# A nanobody against a DUF4242 domain-containing protein

One helical glutamate stood out on the target, a DUF4242 domain-containing protein from Rhodobacterales. It lay between a lysine and a leucine, and the starting nanobody met both its side chain and its backbone. All structures here were computed models of the two proteins together, and all outcomes were predictions drawn from them, not measurements.

Target sequence: MKHWLAIHTYSNNETKREWQSPPESGPSTDEEFIRIGTFKNAKCLQQWMGTEDFFFCHWKAETEDDIYQALKELGSDMTLQTVVYESHRFVSAYKLTGEEIAYPPFKPLSE

Starting nanobody: EVQLVESGGGLVQAGGSLRLSCVASGISDMSDFNAWYRQPPGNERDWVATIKGDYINQADSVKGRFTVSRDNAKNTLYLQMNSLEPEDTATYYCWDRDLQIWGQGTLVTVSS

Predicted starting complex, target first:
């Protein structure tokens, strides 16, 4: 499984308000939130939400299409525009493994 | 305690139709965020369709054939299945995201 950074951009003010507001019913804890973000081929491991017009998620999945499928199941693909980037190195103070740090393959700067 | 109960499964010939229902039993109403999943014999559970408020999305394999809907007055989620194929044979489950509960499932068998 690979690590991915997803950038989620709200479709409009109404969807932004919905995403940034607590639901009347539904998950209220981090455990419940992560459970809902767990799918057959993809798992949301972390989310970073601020006040901007976008937020970030850390996904674990084999392919980017696995992430887009998860978003379809959540109904999120209609309220968010999502771009994903593969991350070859994952290091977190919350999950220390003792494994050597990974290095991405070199790519020259884009022109 | 709240439970989701599916009904409407059965044996149907290919090309036929079925309408599945899912109702919440107990004191809580179903939320506005529901989905249908299915588990073919000997396989893992697959996503079929999601409904959240007015938003509807469905798996490519069932587009144009299956329709998810909800009747809030009856607290019931529906799955209308048309043009059924043998590959649609599975146990169908309803799911409520906000309550985080699954139904027990209803078996649909599509004969060729």
């Amino acid at each position: 499984m690979k690590h991915w950074l997803a950038i989620h951009t709200y479709s409009n003010n109404e969807t932004k308000r919905e995403w940034q507001s607590p639901p009347e019913s539904g998950p209220s804890t981090d455990e419940e939130f992560i459970r809902i973000g767990t799918f057959k081929n993809a798992k949301c491991l972390q989310q970073w939400m601020g006040t901007e017009d976008f937020f970030f998620c850390h996904w674990k999945a084999e392919t980017e299409d696995d992430i887009y499928q998860a978003l379809k199941e959540l109904g999120s693909d209609m309220t968010l525009q999502t771009v994903v980037y593969e991350s070859h190195r994952f290091v977190s103070a919350y999950k220390l493994t003792g494994e050597e740090i990974a290095y991405p393959p070199f790519k020259p700067l884009s022109e | 305690e709240v439970q989701l109960v599916e009904s409407g499964g059965g044996l149907v010939q290919a090309g036929g139709s079925l309408r599945l229902s899912c109702v919440a039993s107990g004191i809580s109403d179903m939320s506005d965020f529901n989905a249908w999943y299915r588990q073919p014999p000997g396989n893992e559970r697959d996503w079929v369709a999601t409904i959240k408020g007015d938003y509807i999305n469905q798996a490519d394999s069932v587009k144009g054939r299956f329709t998810v809907s909800r009747d809030n007055a009856k607290n019931t989620l529906y799955l209308q299945m048309n043009s059924l194929e043998p590959e649609d044979t599975a146990t169908y489950y309803c799911w409520d995201r906000d309550l985080q509960i699954w139904g027990q499932g209803t078996l649909v068998t599509v004969s060729s």

Numbering ran sequentially along each chain, without an antibody scheme. The glutamate was target Glu73, held by binder Tyr37, Trp47 and Thr50. Nearby, the binder's Phe33 rested on target Leu74, and its acidic framework residues paired with target Lys40 and Lys72. Each variant was built on the incumbent, the best design so far, and compared with it. Mutations always refer to the binder.

## CDR2 near Glu18, with partners in the other loops

Lys52Ser with Arg97Glu was predicted to impair binding. Lys52 in CDR2 had formed a salt bridge with target Glu18, and Arg97 in CDR3 had lain against target Ile36. The variant could not be placed reliably. Removing positive charge near an acidic surface may have hurt, but neither mutation was isolated.

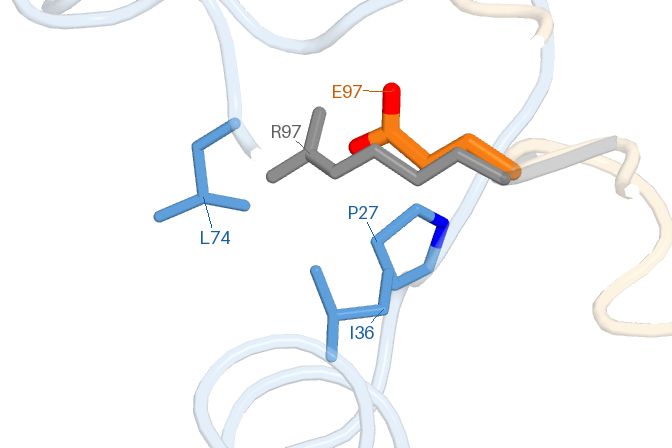
Arg97Glu on the earlier pose near target Pro27, Ile36 and Leu74, with the old side chain gray, the new one orange and target residues blue. Only one of the repeated predictions is pictured each time, with dashes for its possible hydrogen bonds; some don't hold up in repeat predictions, and the text doesn't count them.

Lys52Arg alone left predicted binding about the same, and the incumbent stayed. Arginine kept the charge that had paired with target Glu18, although the pose was too uncertain to show whether the bridge survived.

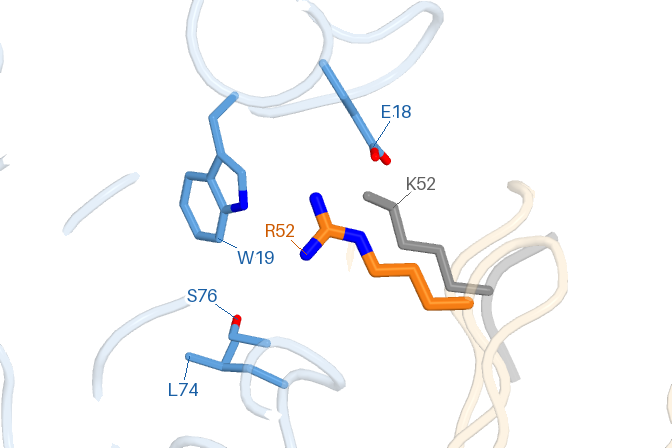
Lys52Arg near target Glu18, Trp19, Leu74 and Ser76.

Ser31Glu with Lys52Phe made a poorer predicted binder. Ser31 in CDR1 had only grazed target Ser25, while phenylalanine could not replace the lysine's salt bridge to Glu18. With no dependable pose, that explanation remained tentative.

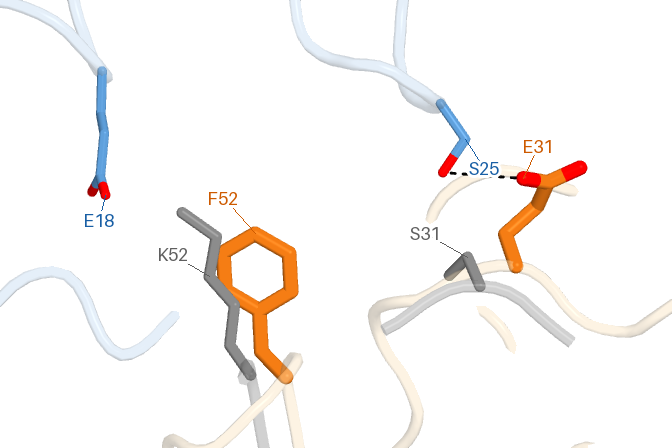
Ser31Glu and Lys52Phe with target Glu18 and Ser25.

## CDR3 at Arg35 and Ile36, and neighboring loops

Asp98Val with Gln100Asp was far more likely to bind, by the model, and became the incumbent. In CDR3, Asp98 had lain against target Ser25 and Gly26, and Gln100 against target Glu32 and Ile36, with a hydrogen bond to the Glu32 backbone. In the shifted pose, Val98 met Gly26 and bonded through its backbone to target Arg35, while Asp100 formed a salt bridge with that arginine. Binder Asp32 gained hydrogen bonds to Ser25, and Lys52 lost its bridge to Glu18. Moving the negative charge to face Arg35 plausibly helped, though the credit belonged to the pair.

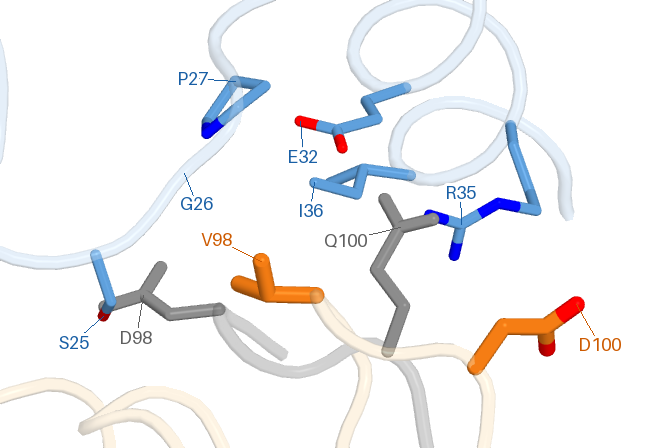
Asp98Val and Gln100Asp with target Ser25, Gly26, Glu32, Arg35 and Ile36.

Phe33Tyr with Asn57Val was predicted to weaken binding. In CDR1, Tyr33 kept the ring's contacts with target Ile36 and Leu74 and added a hydrogen bond to the Leu74 backbone. In CDR2, Asn57 had hydrogen-bonded to target Asp77 and the Lys72 backbone and touched Met78, whereas valine merely leaned on Lys72. The lost polar contacts may have outweighed the new one.

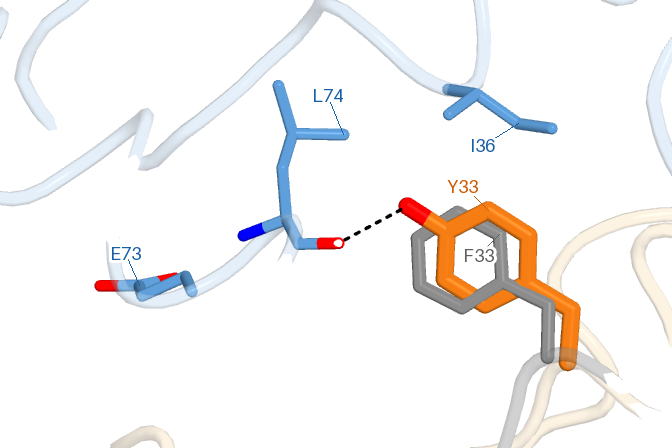
Phe33Tyr beside target Ile36, Glu73 and Leu74.

Ile56Val with Arg97Asp gave a much poorer predicted binder, with no reliable pose. Ile56 in CDR2 had scarcely reached target Met78. Arg97, however, now lay against target Ile36 and Phe39, hydrogen-bonded to the backbone of Ile36 and Thr38, and bonded to Arg35 through its own backbone. Short, acidic aspartate could hardly reproduce that, making it the likelier cause.

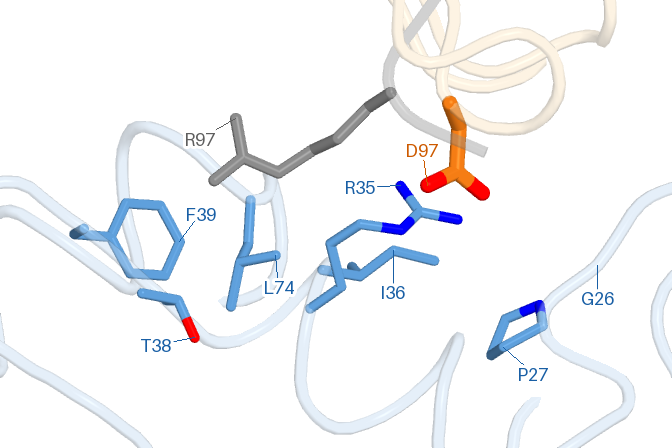
Arg97Asp on the earlier pose near target Arg35, Ile36, Thr38 and Phe39.

Arg97Phe with Val98His was predicted to impair binding severely. Phe97 kept contact with target Ile36 but none of the arginine's hydrogen bonds. His98 only brushed target Ser25, giving up the valine's hold on Gly26 and Arg35. Ring-shaped side chains apparently could not stand in for this network.

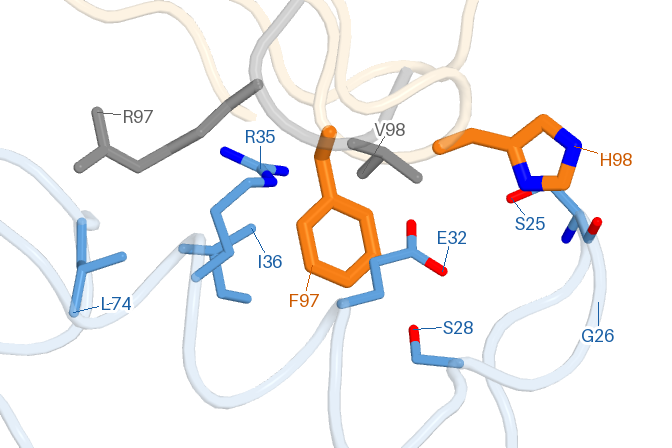
Arg97Phe and Val98His with target Ser25, Gly26, Arg35 and Ile36.

## The side chains around Leu74

Lys52Phe, this time alone, was less likely to bind, by the model. Both side chains made only glancing contact with target Leu74, so local contacts did not explain the result. Elsewhere, the salt bridges from binder Asp46 to target Lys40 and from Asp100 to Arg35 disappeared.

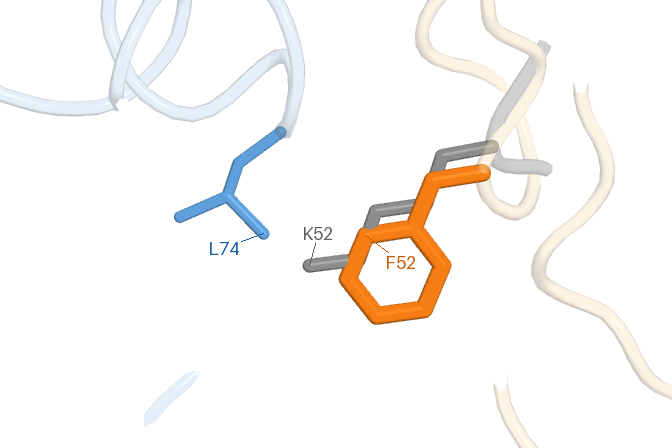
Lys52Phe beside target Leu74.

Phe33Leu was predicted to improve binding and was carried forward. Phenylalanine had touched target Ile36 and Leu74, while leucine touched only Leu74. Binder Arg97 now also reached Leu74, and Val98 reached Ile36, suggesting that the smaller hydrophobic side chain let CDR3 settle closer. The gain came despite losing the Asp46 bridge to target Lys40 and an Asp32 hydrogen bond to target Ser25.

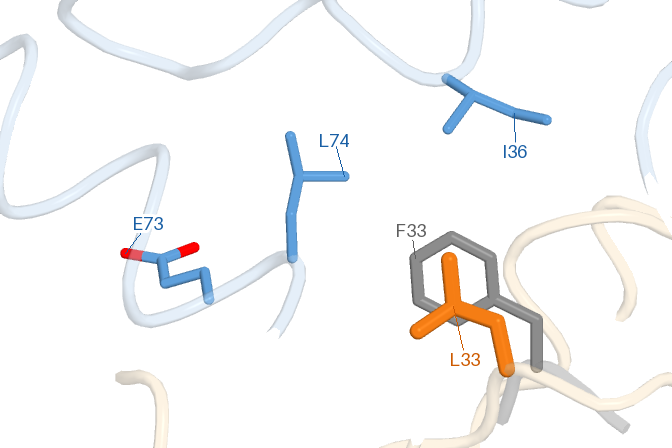
Phe33Leu beside target Ile36, Glu73 and Leu74.

## CDR2 along Lys72 to Thr79, and the CDR3 edge

Thr50Ser with Asn57Asp yielded a poorer predicted binder. In CDR2, Ser50 kept the hydrogen bond to the target's Glu73 backbone but, lacking threonine's methyl group, lost the packing there. Asp57 exchanged the asparagine's hydrogen bonds for a salt bridge with target Lys72, and also brought its charge close to target Asp77. Either lost packing or repulsion could have been responsible.

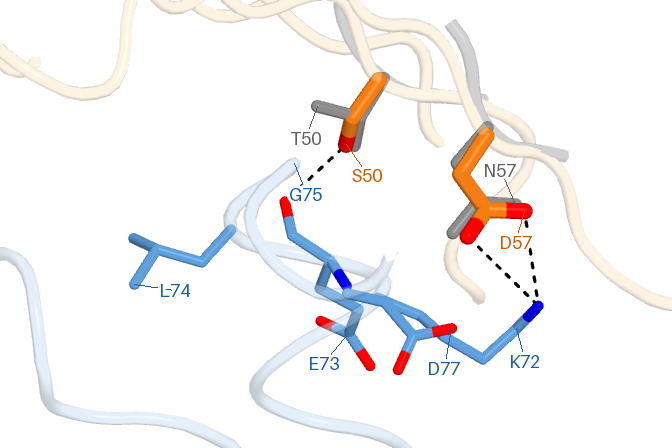
Thr50Ser and Asn57Asp with target Lys72, Glu73 and Asp77.

With Thr50Asp and Tyr55His, the nanobody was far less likely to bind, by the model. Thr50 had held target Glu73, and Tyr55 in CDR2 had covered target Met78 and Thr79. The binder adopted a different pose in which neither replacement kept a lasting contact. An acid facing Glu73 was a plausible cause, as was the smaller ring.

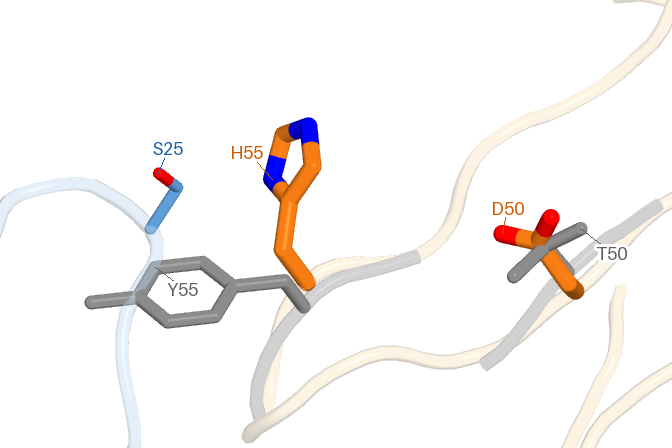
Thr50Asp and Tyr55His with target Ser25, the old binder laid onto the new pose.

Thr50Ile with Arg97Ser was predicted to impair binding greatly. Ile50 lay against target Glu73 and Leu74 but had no hydroxyl for the backbone hydrogen bond. Ser97 only skimmed target Arg35 and Thr38, leaving the arginine's network unmade. The pose shifted, and binder Tyr37 lost its bond to Glu73. New salt bridges from binder Asp29 and Asp32 to Arg35 evidently did not compensate.

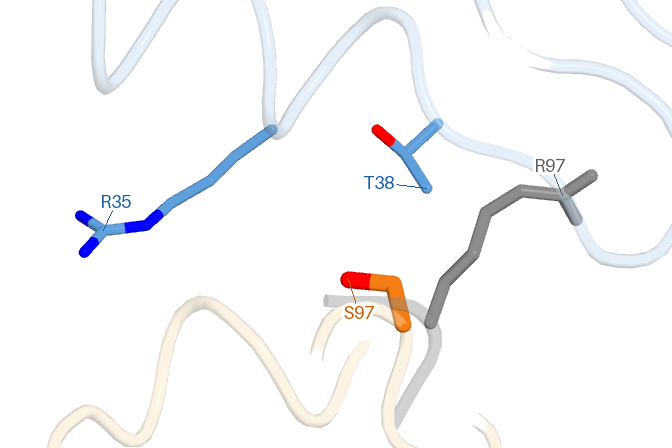
Arg97Ser near target Arg35 and Thr38, the old binder laid onto the new pose.

Lys52Arg, tried on this incumbent, made no appreciable difference to predicted binding and was not kept. The lysine's contact with target Gly75 gave way to a hydrogen bond with Ser76, apparently an even trade.

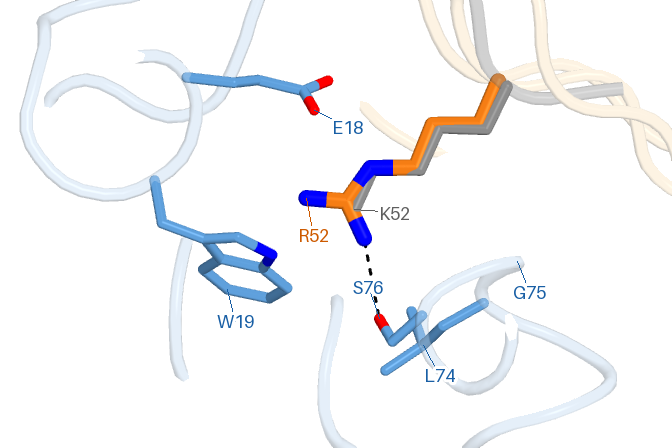
Lys52Arg near target Leu74, Gly75 and Ser76.

Thr50Ser with Lys52Arg lowered the modeled likelihood of binding. Arg52 bonded to the backbone of target Leu74 and Gly75. Ser50 again kept its hydrogen bond to Glu73 without the packing, and binder Leu33 lost contact with Leu74. Because Lys52Arg alone had been neutral, the missing methyl group at position 50 was the likely cause.

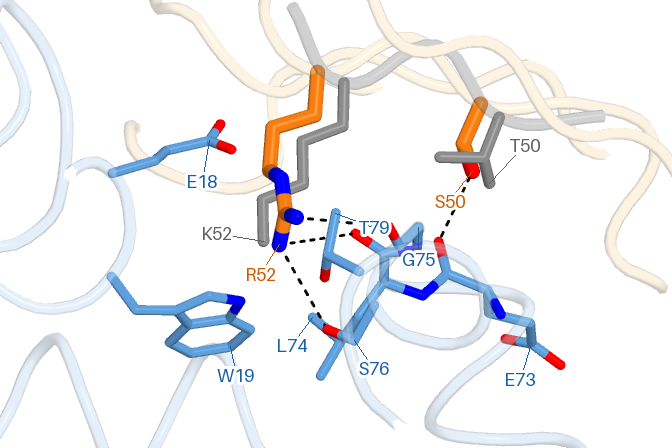
Thr50Ser and Lys52Arg with target Glu73, Leu74 and Gly75.

Val98Leu with Asp100Pro was a poorer predicted binder. Leu98 lay against target Ser25 and Gly26, losing the valine's contact with Ile36 and its backbone bond to Arg35. Pro100 rested on Arg35 as the aspartate had, but binder Arg97 also lost its backbone bond to that residue. Extra bulk or proline's rigidity may have displaced the loop.

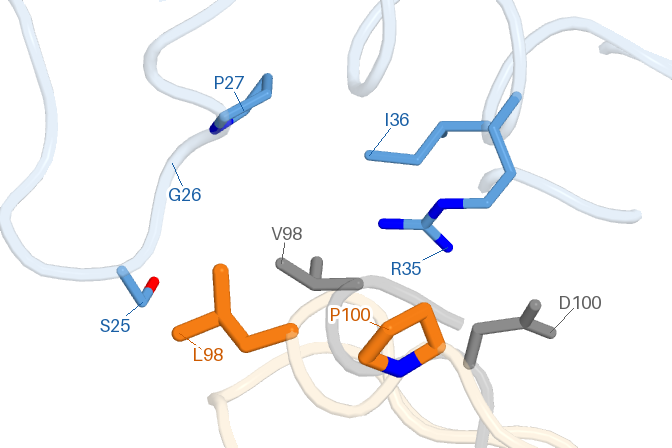
Val98Leu and Asp100Pro with target Ser25, Gly26, Arg35 and Ile36.

Thr50Lys alone made binding far less likely, by the model, and left no trustworthy pose. A positive charge might seem suited to target Glu73, but threonine had bonded to that residue's backbone at close range. Lysine was probably too long for the space.

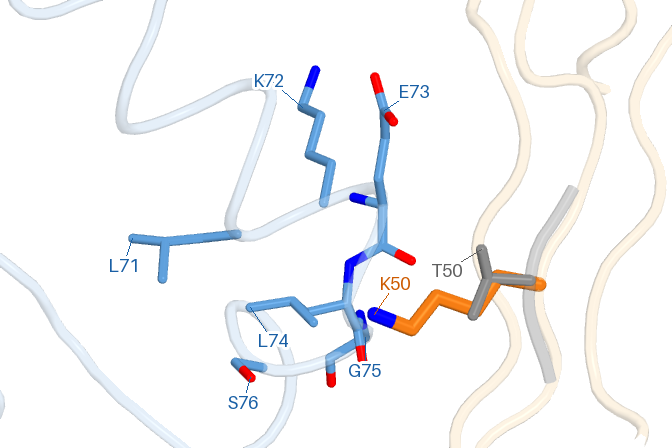
Thr50Lys on the earlier pose near target Lys72, Glu73 and Leu74.

Ser31Glu with Thr50Tyr was predicted to impair binding sharply, again without a reliable pose. Ser31 had contributed little at target Ser25, so suspicion fell mainly on the large ring replacing the threonine that fitted against Glu73.

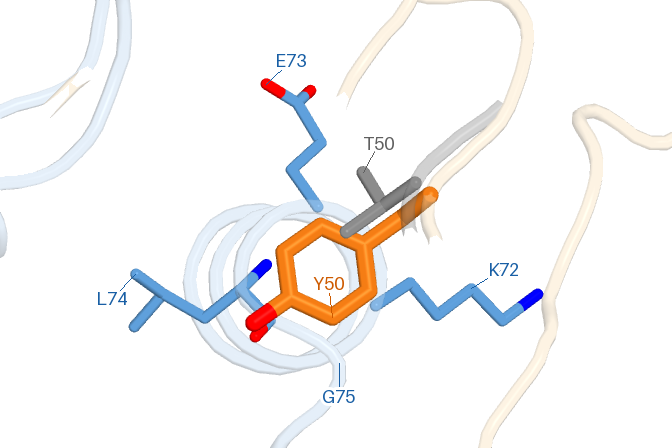
Thr50Tyr on the earlier pose near target Lys72, Glu73, Leu74 and Gly75.

## The rim at Glu14, Glu18 and Ser25

Asp54Arg with Asn57Ser made a better predicted binder and became the incumbent. Asp54 in CDR2 had made no lasting contact, whereas Arg54 formed salt bridges with target Glu14 and Glu18. Ser57 gave up the hydrogen bond to target Asp77 but kept the one to the Lys72 backbone and lay against that residue. Binder Lys52, Tyr55 and Gln58 gained contacts with target Ser76, Glu18 and Lys72, respectively. The charge reversal suited the acidic helix, though its share was not isolated.

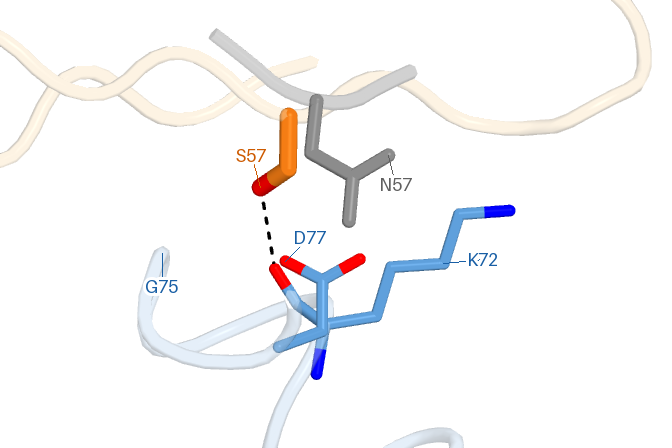
Asn57Ser near target Lys72, Gly75 and Asp77.

Asp32Tyr was far less likely to bind, by the model. In CDR1, Asp32 had bonded through its backbone to target Ser25. Tyrosine instead spread over target Gly26, Pro27 and Ile36, while binder Leu33 lost Leu74 and Tyr55 lost Glu18. The ring seemed to gain local contact at the expense of the wider fit.

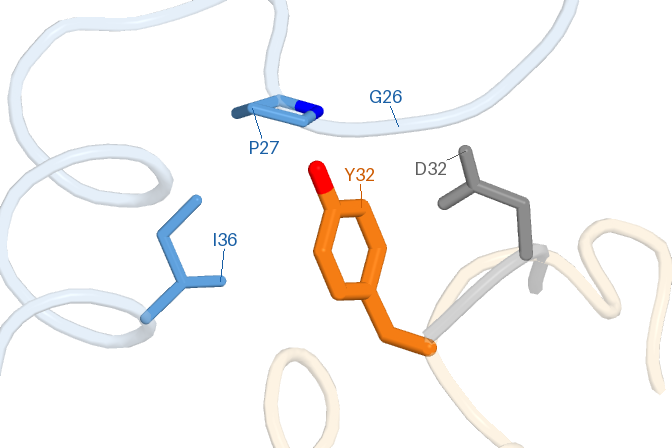
Asp32Tyr near target Gly26, Pro27 and Ile36, the old binder laid onto the new pose.

## The assembled interface

The best design carried Phe33Leu, Asp54Arg, Asn57Ser, Asp98Val and Gln100Asp. It was a far better predicted binder than the start, with a confidently modeled interface.

Final nanobody: EVQLVESGGGLVQAGGSLRLSCVASGISDMSDLNAWYRQPPGNERDWVATIKGRYISQADSVKGRFTVSRDNAKNTLYLQMNSLEPEDTATYYCWDRVLDIWGQGTLVTVSS

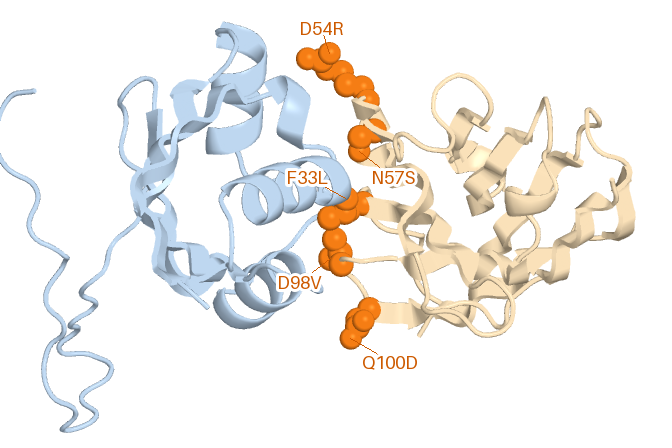
The final complex, with the target pale blue, the binder pale orange and side chains that differ from the start as orange spheres.

The predictions favored a close fit around target Glu73 and Leu74. Binder position 50 was best as threonine, offering both a hydroxyl and a methyl group, and position 33 did better with leucine than phenylalanine. Framework Tyr37, Trp47, Glu44 and Asp60 supported the interface but were never varied.

In CDR3, the predictions favored Arg97 along the target backbone at Ile36 and Thr38, with compact Val98 and acidic Asp100 beside Arg35. Every variant lacking Arg97 fared worse, though each carried another mutation. In CDR2, they favored lysine or arginine at 52, Arg54 facing target Glu14 and Glu18, Tyr55 retained, and small, polar Ser57 at the Lys72 backbone.

They argued against bulk or charge at binder position 50, an aromatic ring at 32 or 52, and, less certainly, an acid at 57 beside target Asp77. New local contacts were a poor guide to predicted binding when contacts elsewhere were lost with them.